Our target is a response regulator transcription factor from an unclassified Aliivibrio, or possibly one domain of it, with this sequence: MKNKINVILVDDIKFSRKVISFIINKNFGDKVNILDANNSNDVQSILNKNITINGIISDIMMPNGDGLELIHMLSGHNHKIPMIIVSSVNKKNIEKALNKAESSGVNILNAFKKPILAEDIVISIESFMQQEVNNQQVDYYV

We began from a minibinder of 63 residues: MTFDELYEEFWEALEEYGLDSPETVALLEEAIRALAEKYGEDNPNVYLELPEMLREFVRAKER

Let's get to know the site. On the target, F15, V19, F22 and I23 formed a hydrophobic helical face, with P115, L117, A118 and I121 alongside. Nearby lay an acidic cluster, D11, D12 and D59, and the basic K114. The binder laid its first helix against the target's F15, V19 and F22, while its third ran from I23 and L117 across to the acidic cluster.

Keep in mind that every structure and binding outcome here was computed, and none was measured. Each variant was built on the best design so far, which I'll call the reference, and compared with it. Mutations always refer to the binder.

Once Y17->F/L54->F was made, the binder was predicted to grip the target more loosely than the reference did. Binder Y17, on the first helix, had only grazed target I13, while L54, on the third, had rested on target F15. The variant could not be placed reliably, so we can't tell whether the lost hydroxyl or the added ring mattered.

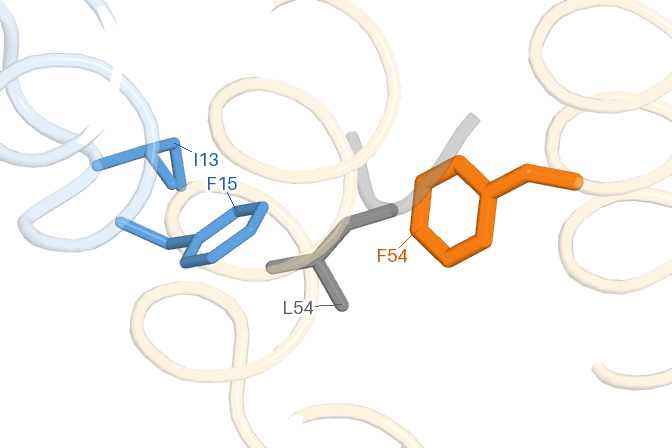
L54->F laid onto the earlier pose near target I13 and F15, with the old side chain gray, the new one orange and target residues blue. In every panel, a dashed line is a polar contact in that particular model; the text counts only contacts that most of the models share.

Now, when it came to Y47->I/L48->W, predicted binding got far worse. Binder Y47 had merely brushed target V19, but its neighbour L48 had nestled among target V19, I23, L117, A118 and I121. No dependable arrangement emerged for this variant. A plausible reading is that tryptophan was too bulky for that hollow, though the two mutations weren't separated.

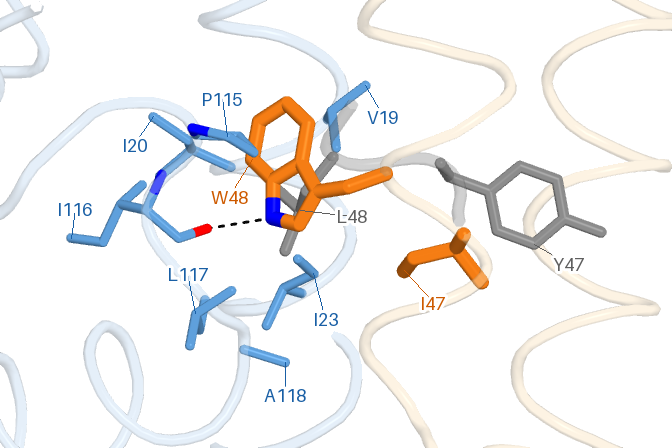
L48->W and Y47->I, with target residues including V19, I23 and L117.

With F3->M/E9->V/E52->D, the modelled complex stayed about as strong as before. On the first helix, methionine took over the contact with target F22, and valine still touched target F15 and K18 but gave up the salt bridge to K18. On the third, aspartate preserved the salt bridge to target K114. The K18 pairing thus looked dispensable, and the reference stood.

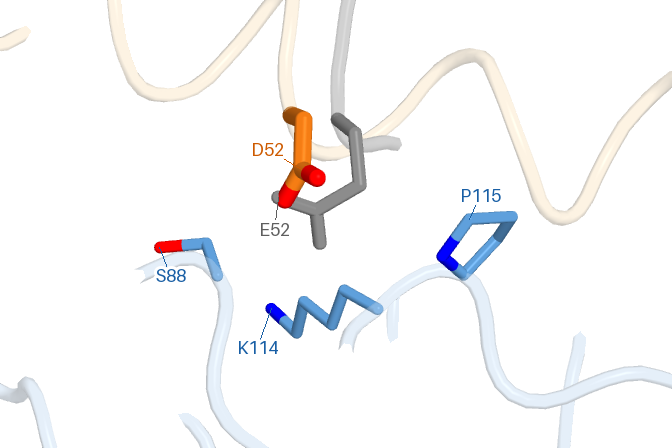
E52->D beside target S88, K114 and P115.

The predicted affinity conferred by A36->R/L54->I exceeded that of the reference. Position 36, on the second helix, had no lasting contact with the target before or after. At 54, isoleucine kept target F15 and also reached I13. Meanwhile binder Y47 settled onto target V19 as binder P51 left it. Branching closer to the backbone may have fitted this surface better, but neither mutation was tested alone. Both were carried forward.

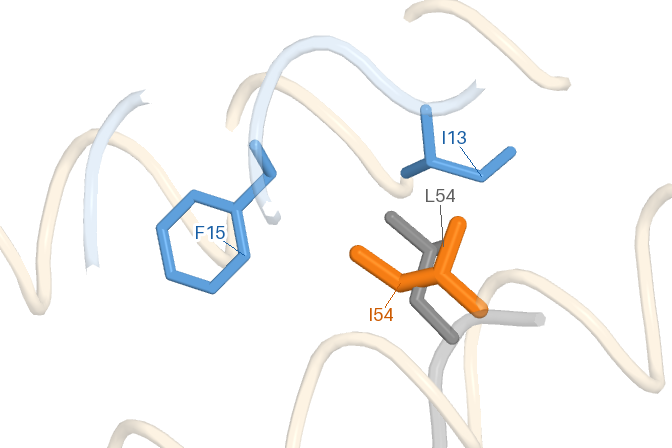
L54->I next to target I13 and F15.

Against the target, V25->Q/P51->A/E62->R made for a far better binder in the prediction. Position 25 stayed clear of the interface, and R62 only skimmed target P63. Alanine at 51 met target F15 and S16 just as proline had, while binder Y47 gained target F15 and binder V58 gained target I13. Proline lacks the backbone hydrogen that holds a helix together, so removing it may have let the third helix sit better. That is an inference, since the mutations came together. All three entered the reference.

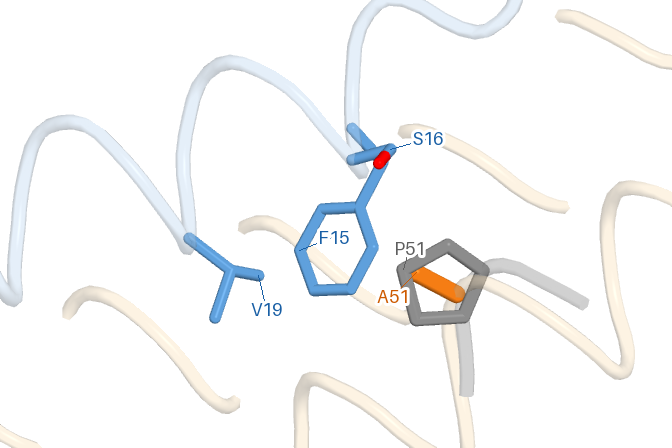
P51->A facing target F15, S16 and V19.

Once F3->P/E49->Q was made, the binder was expected to hold on far more loosely than this new reference. Yet position 3 still touched target F22, and position 49 still touched target P115, although binder L6 lost target F15. The contacts hardly explain so large a drop. Proline may have disturbed the start of the first helix.

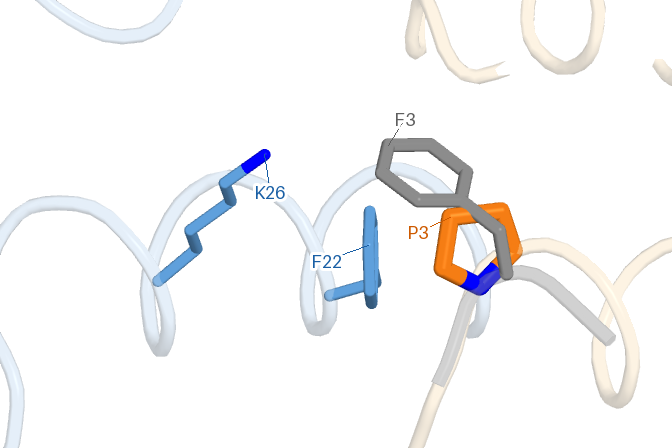
F3->P near target F22 and K26.

When it came to L48->V/A51->I/R59->Y, computed binding got much worse. The shorter valine touched target P115 and L117 but lost V19, I23, I116 and I121. Isoleucine at 51 added target V19, perhaps at the price of crowding. Binder R59 had formed salt bridges with target D12 and D59 and a hydrogen bond to the M61 backbone, which tyrosine traded for a hydrogen bond to D12 and contact with P63. Any of these changes could have contributed.

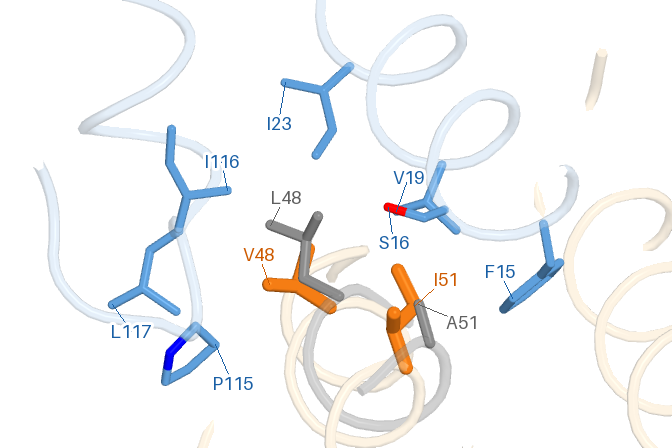
L48->V and A51->I, with target residues including F15, V19, P115 and L117.

Owing to F3->N/P44->I, the modelled complex weakened. Isoleucine at 44, early in the third helix, spread from target I23 onto V19 and F22 as well. But the small, polar asparagine let go of target F22, and binder L48 slipped off target I116. The extra hydrophobic contact apparently didn't make up for those losses.

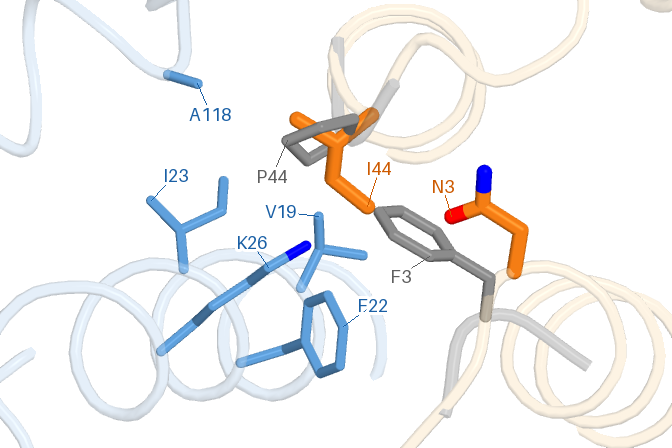
P44->I and F3->N, with target residues including V19, F22 and I23.

The computed affinity conferred by F3->Y/E49->N/R55->K roughly equalled that of the reference. Tyrosine kept a ring against target F22, while asparagine nearly lost target P115. Binder R55 had paired with target D11, D12 and D59. Lysine dropped D12 but kept the others, along with the contact to I13 and hydrogen bond to S16, so it seemed an adequate substitute. The reference stayed as it was.

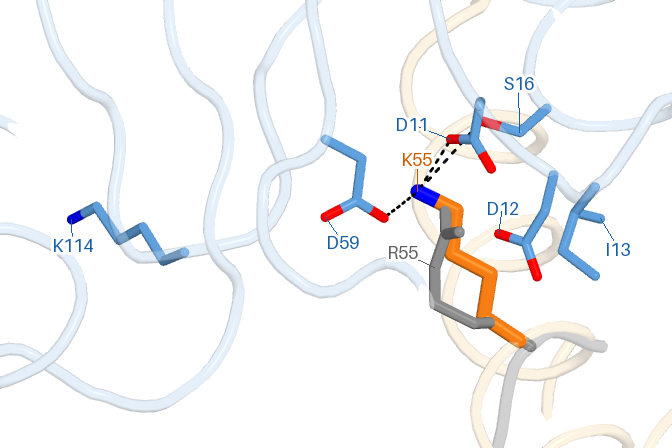
R55->K among target D11, D12, I13, S16, D59 and K114.

Against the target, N45->Y/E49->Y made for a much worse predicted binder. Binder N45 had leaned on target L117 and hydrogen-bonded to the backbone of A118, and binder E49 had lain against target P115. The variant had no trustworthy placement. Perhaps two large rings couldn't fit along that edge of the site.

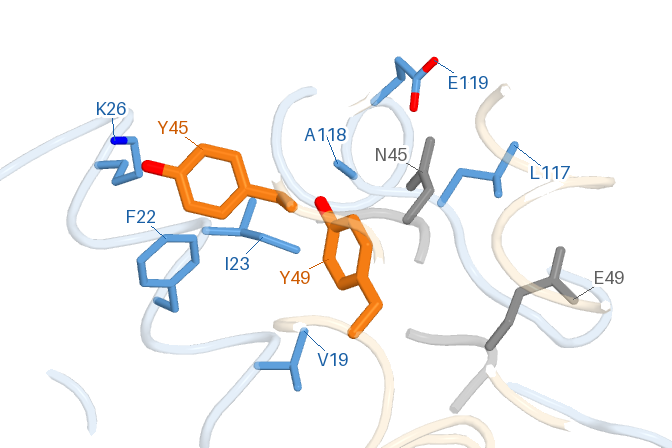
N45->Y and E49->Y laid onto the earlier pose, with target residues including I23, L117 and A118.

Once Y17->H/R55->H was made, the binder was predicted to grip about as tightly as the reference, which was retained. Position 17 lost its hydrogen bond to the backbone of target K14. Histidine at 55 exchanged salt bridges for hydrogen bonds to target D11, D59 and K114, and stayed on I13. So a full positive charge may not be essential here, possibly because arginine also put like charge near target K114.

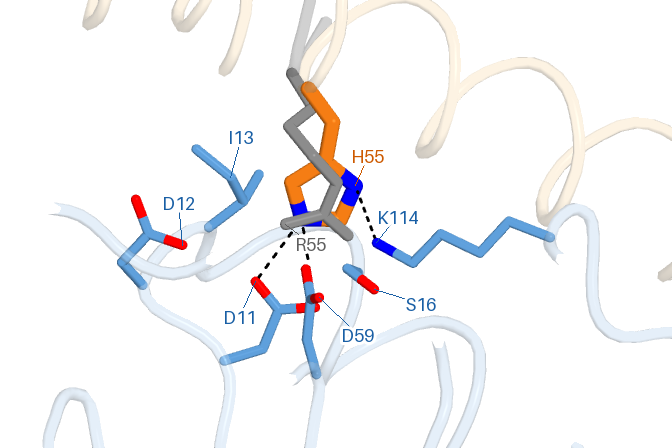
R55->H, with target residues including D11, I13, D59 and K114.

Now, when it came to F3->R/P44->E, modelled binding got worse. Glutamate at 44 touched target F22 and I23 and gained a salt bridge to K26. Arginine at 3, however, abandoned F22 and brought a positive charge close to that same lysine. As with asparagine, a polar residue at 3 went with lost cover over the target's ring.

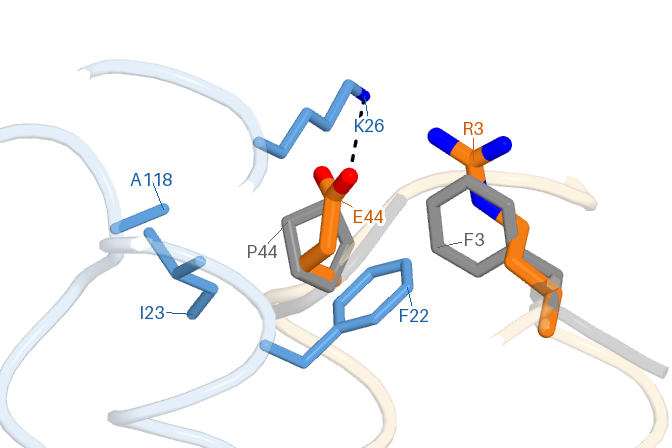
P44->E and F3->R near target F22, I23, K26 and A118.

Owing to E9->D/Y47->H/E52->Q, the complex was predicted to weaken. Aspartate kept the salt bridge to target K18, and histidine still lay on target F15 and V19. Neutral glutamine, though, lost the salt bridge to target K114, and binder E49 and R55 came away from target P115 and I13, respectively. Since aspartate had been tolerated at 52, the missing charge is a reasonable suspect, as is the more polar ring at 47.

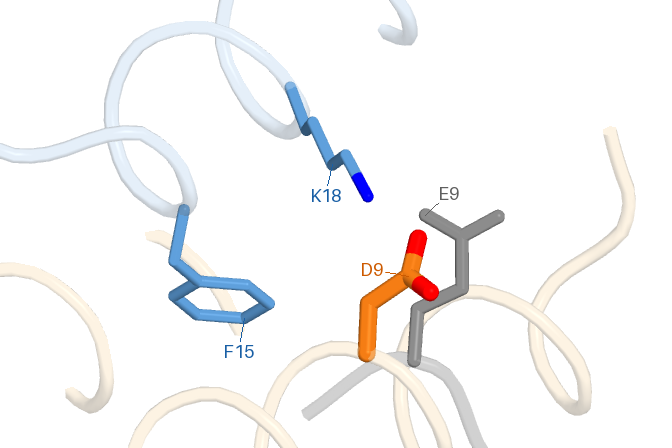
E9->D beside target F15 and K18.

The expected affinity conferred by A51->F/V58->L trailed far behind that of the reference. Phenylalanine touched target I13 and F15 but left S16, and leucine at 58 lost valine's hold on target I13. Binder L48 also lost target I116 and I121, and binder I54 lost target F15. Such scattered losses suggest that a large residue at 51 pushed the helix out of place.

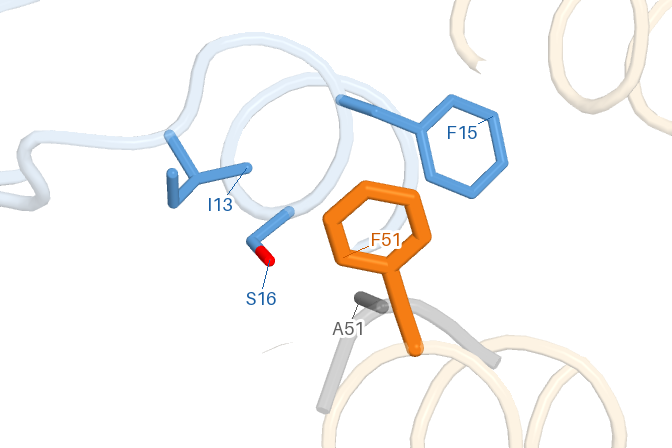
A51->F facing target I13, F15 and S16.

Against the target, F3->R/Y47->A/E52->Q made for a far worse binder, as modelled. Arginine scarcely reached target F22, and alanine kept target V19 but lost F15. Glutamine found target S88 and P115 in place of the K114 salt bridge. The mutations at 3 and 52 had each appeared in a losing variant, and here their costs may have added to that of removing the ring at 47.

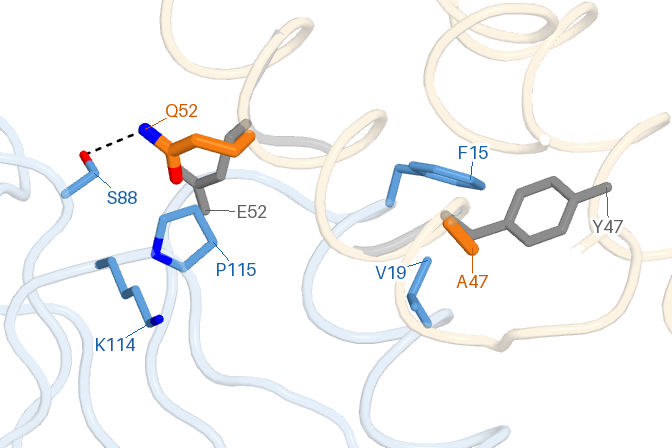
E52->Q and Y47->A near target F15, V19, S88, K114 and P115.

Once F10->R/L48->E/E49->M was made, the predicted grip was far looser than that of the reference. Binder F10 had rested on target F15, L48 had filled the hydrophobic hollow, and binder E49 had touched target P115. We have no reliable new contacts to inspect, but burying charges against nonpolar surfaces is generally costly.

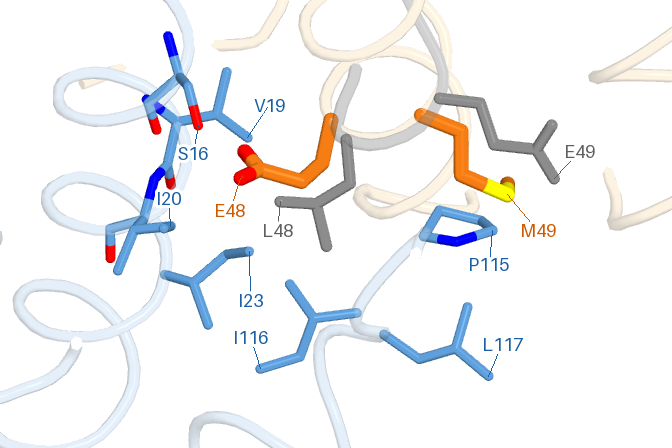
L48->E and E49->M laid onto the earlier pose, with target residues including V19, I23, P115 and L117.

When it came to E9->D/L48->R/R62->K, computed binding again got far worse, and no convincing placement emerged. The mutations at 9, by target K18, and at 62, near target P63, both conserved charge. That leaves the long, charged arginine in place of the enclosed leucine as the likeliest cause.

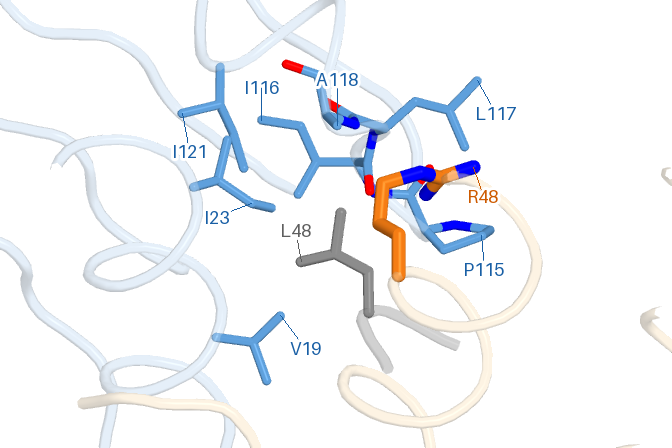
L48->R laid onto the earlier pose, with target residues including V19, I23, L117 and I121.

Owing to L48->I/R55->N/R62->M, the modelled complex weakened greatly. Isoleucine kept target V19 and I23 and picked up P115, but lost I116, L117 and I121. Asparagine stayed on target I13 yet no longer engaged the acidic cluster or S16, while methionine settled on target P63. Both the altered shape at 48 and the shorter reach at 55 may have hurt.

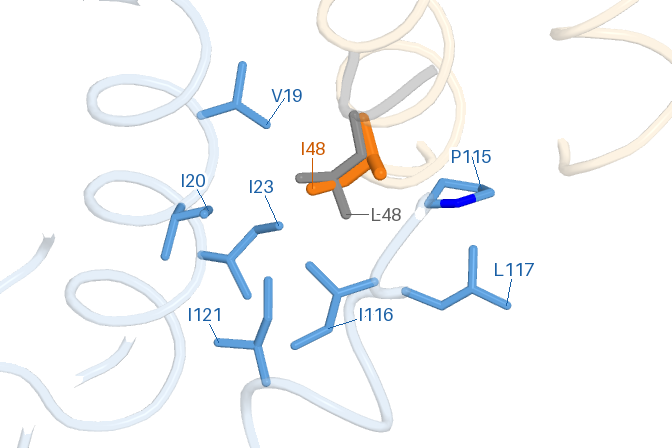
L48->I, with target residues including V19, I23, P115, L117 and I121.

So the best design carried V25->Q/A36->R/P51->A/L54->I/E62->R. It was predicted to bind far better than the start, with a confidently modelled interface, and this was its sequence: MTFDELYEEFWEALEEYGLDSPETQALLEEAIRALREKYGEDNPNVYLELAEMIREFVRAKRR

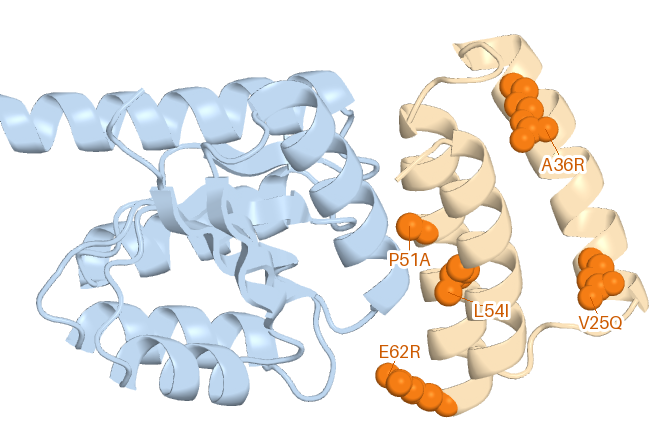
The whole final complex, with the target pale blue, the binder pale orange and the side chains that differ from the start as orange spheres.

What, then, does this target want? Mutations always came in groups, so these lessons are inferences. The predictions favored leucine at binder position 48, among target V19, I23, I116, L117 and I121. Every variant that replaced it, whether with something larger, smaller, differently branched or charged, fared far worse. They favored a small, helix-friendly alanine at 51 against target F15 and S16, with binder F10, Y47 and I54 around F15 and binder V58 on target I13. At position 3, they favored an aromatic residue or methionine over target F22.

On the polar side, the predictions favored an acid at 52 for target K114, and a residue at 55 able to bond to the acidic cluster, whether arginine, lysine or histidine, with binder R59 alongside. They argued against proline or bulk at 51, proline, asparagine or arginine at 3, and paired tyrosines at 45 and 49. New contacts at position 44 didn't rescue variants that gave up the hold of position 3 on target F22.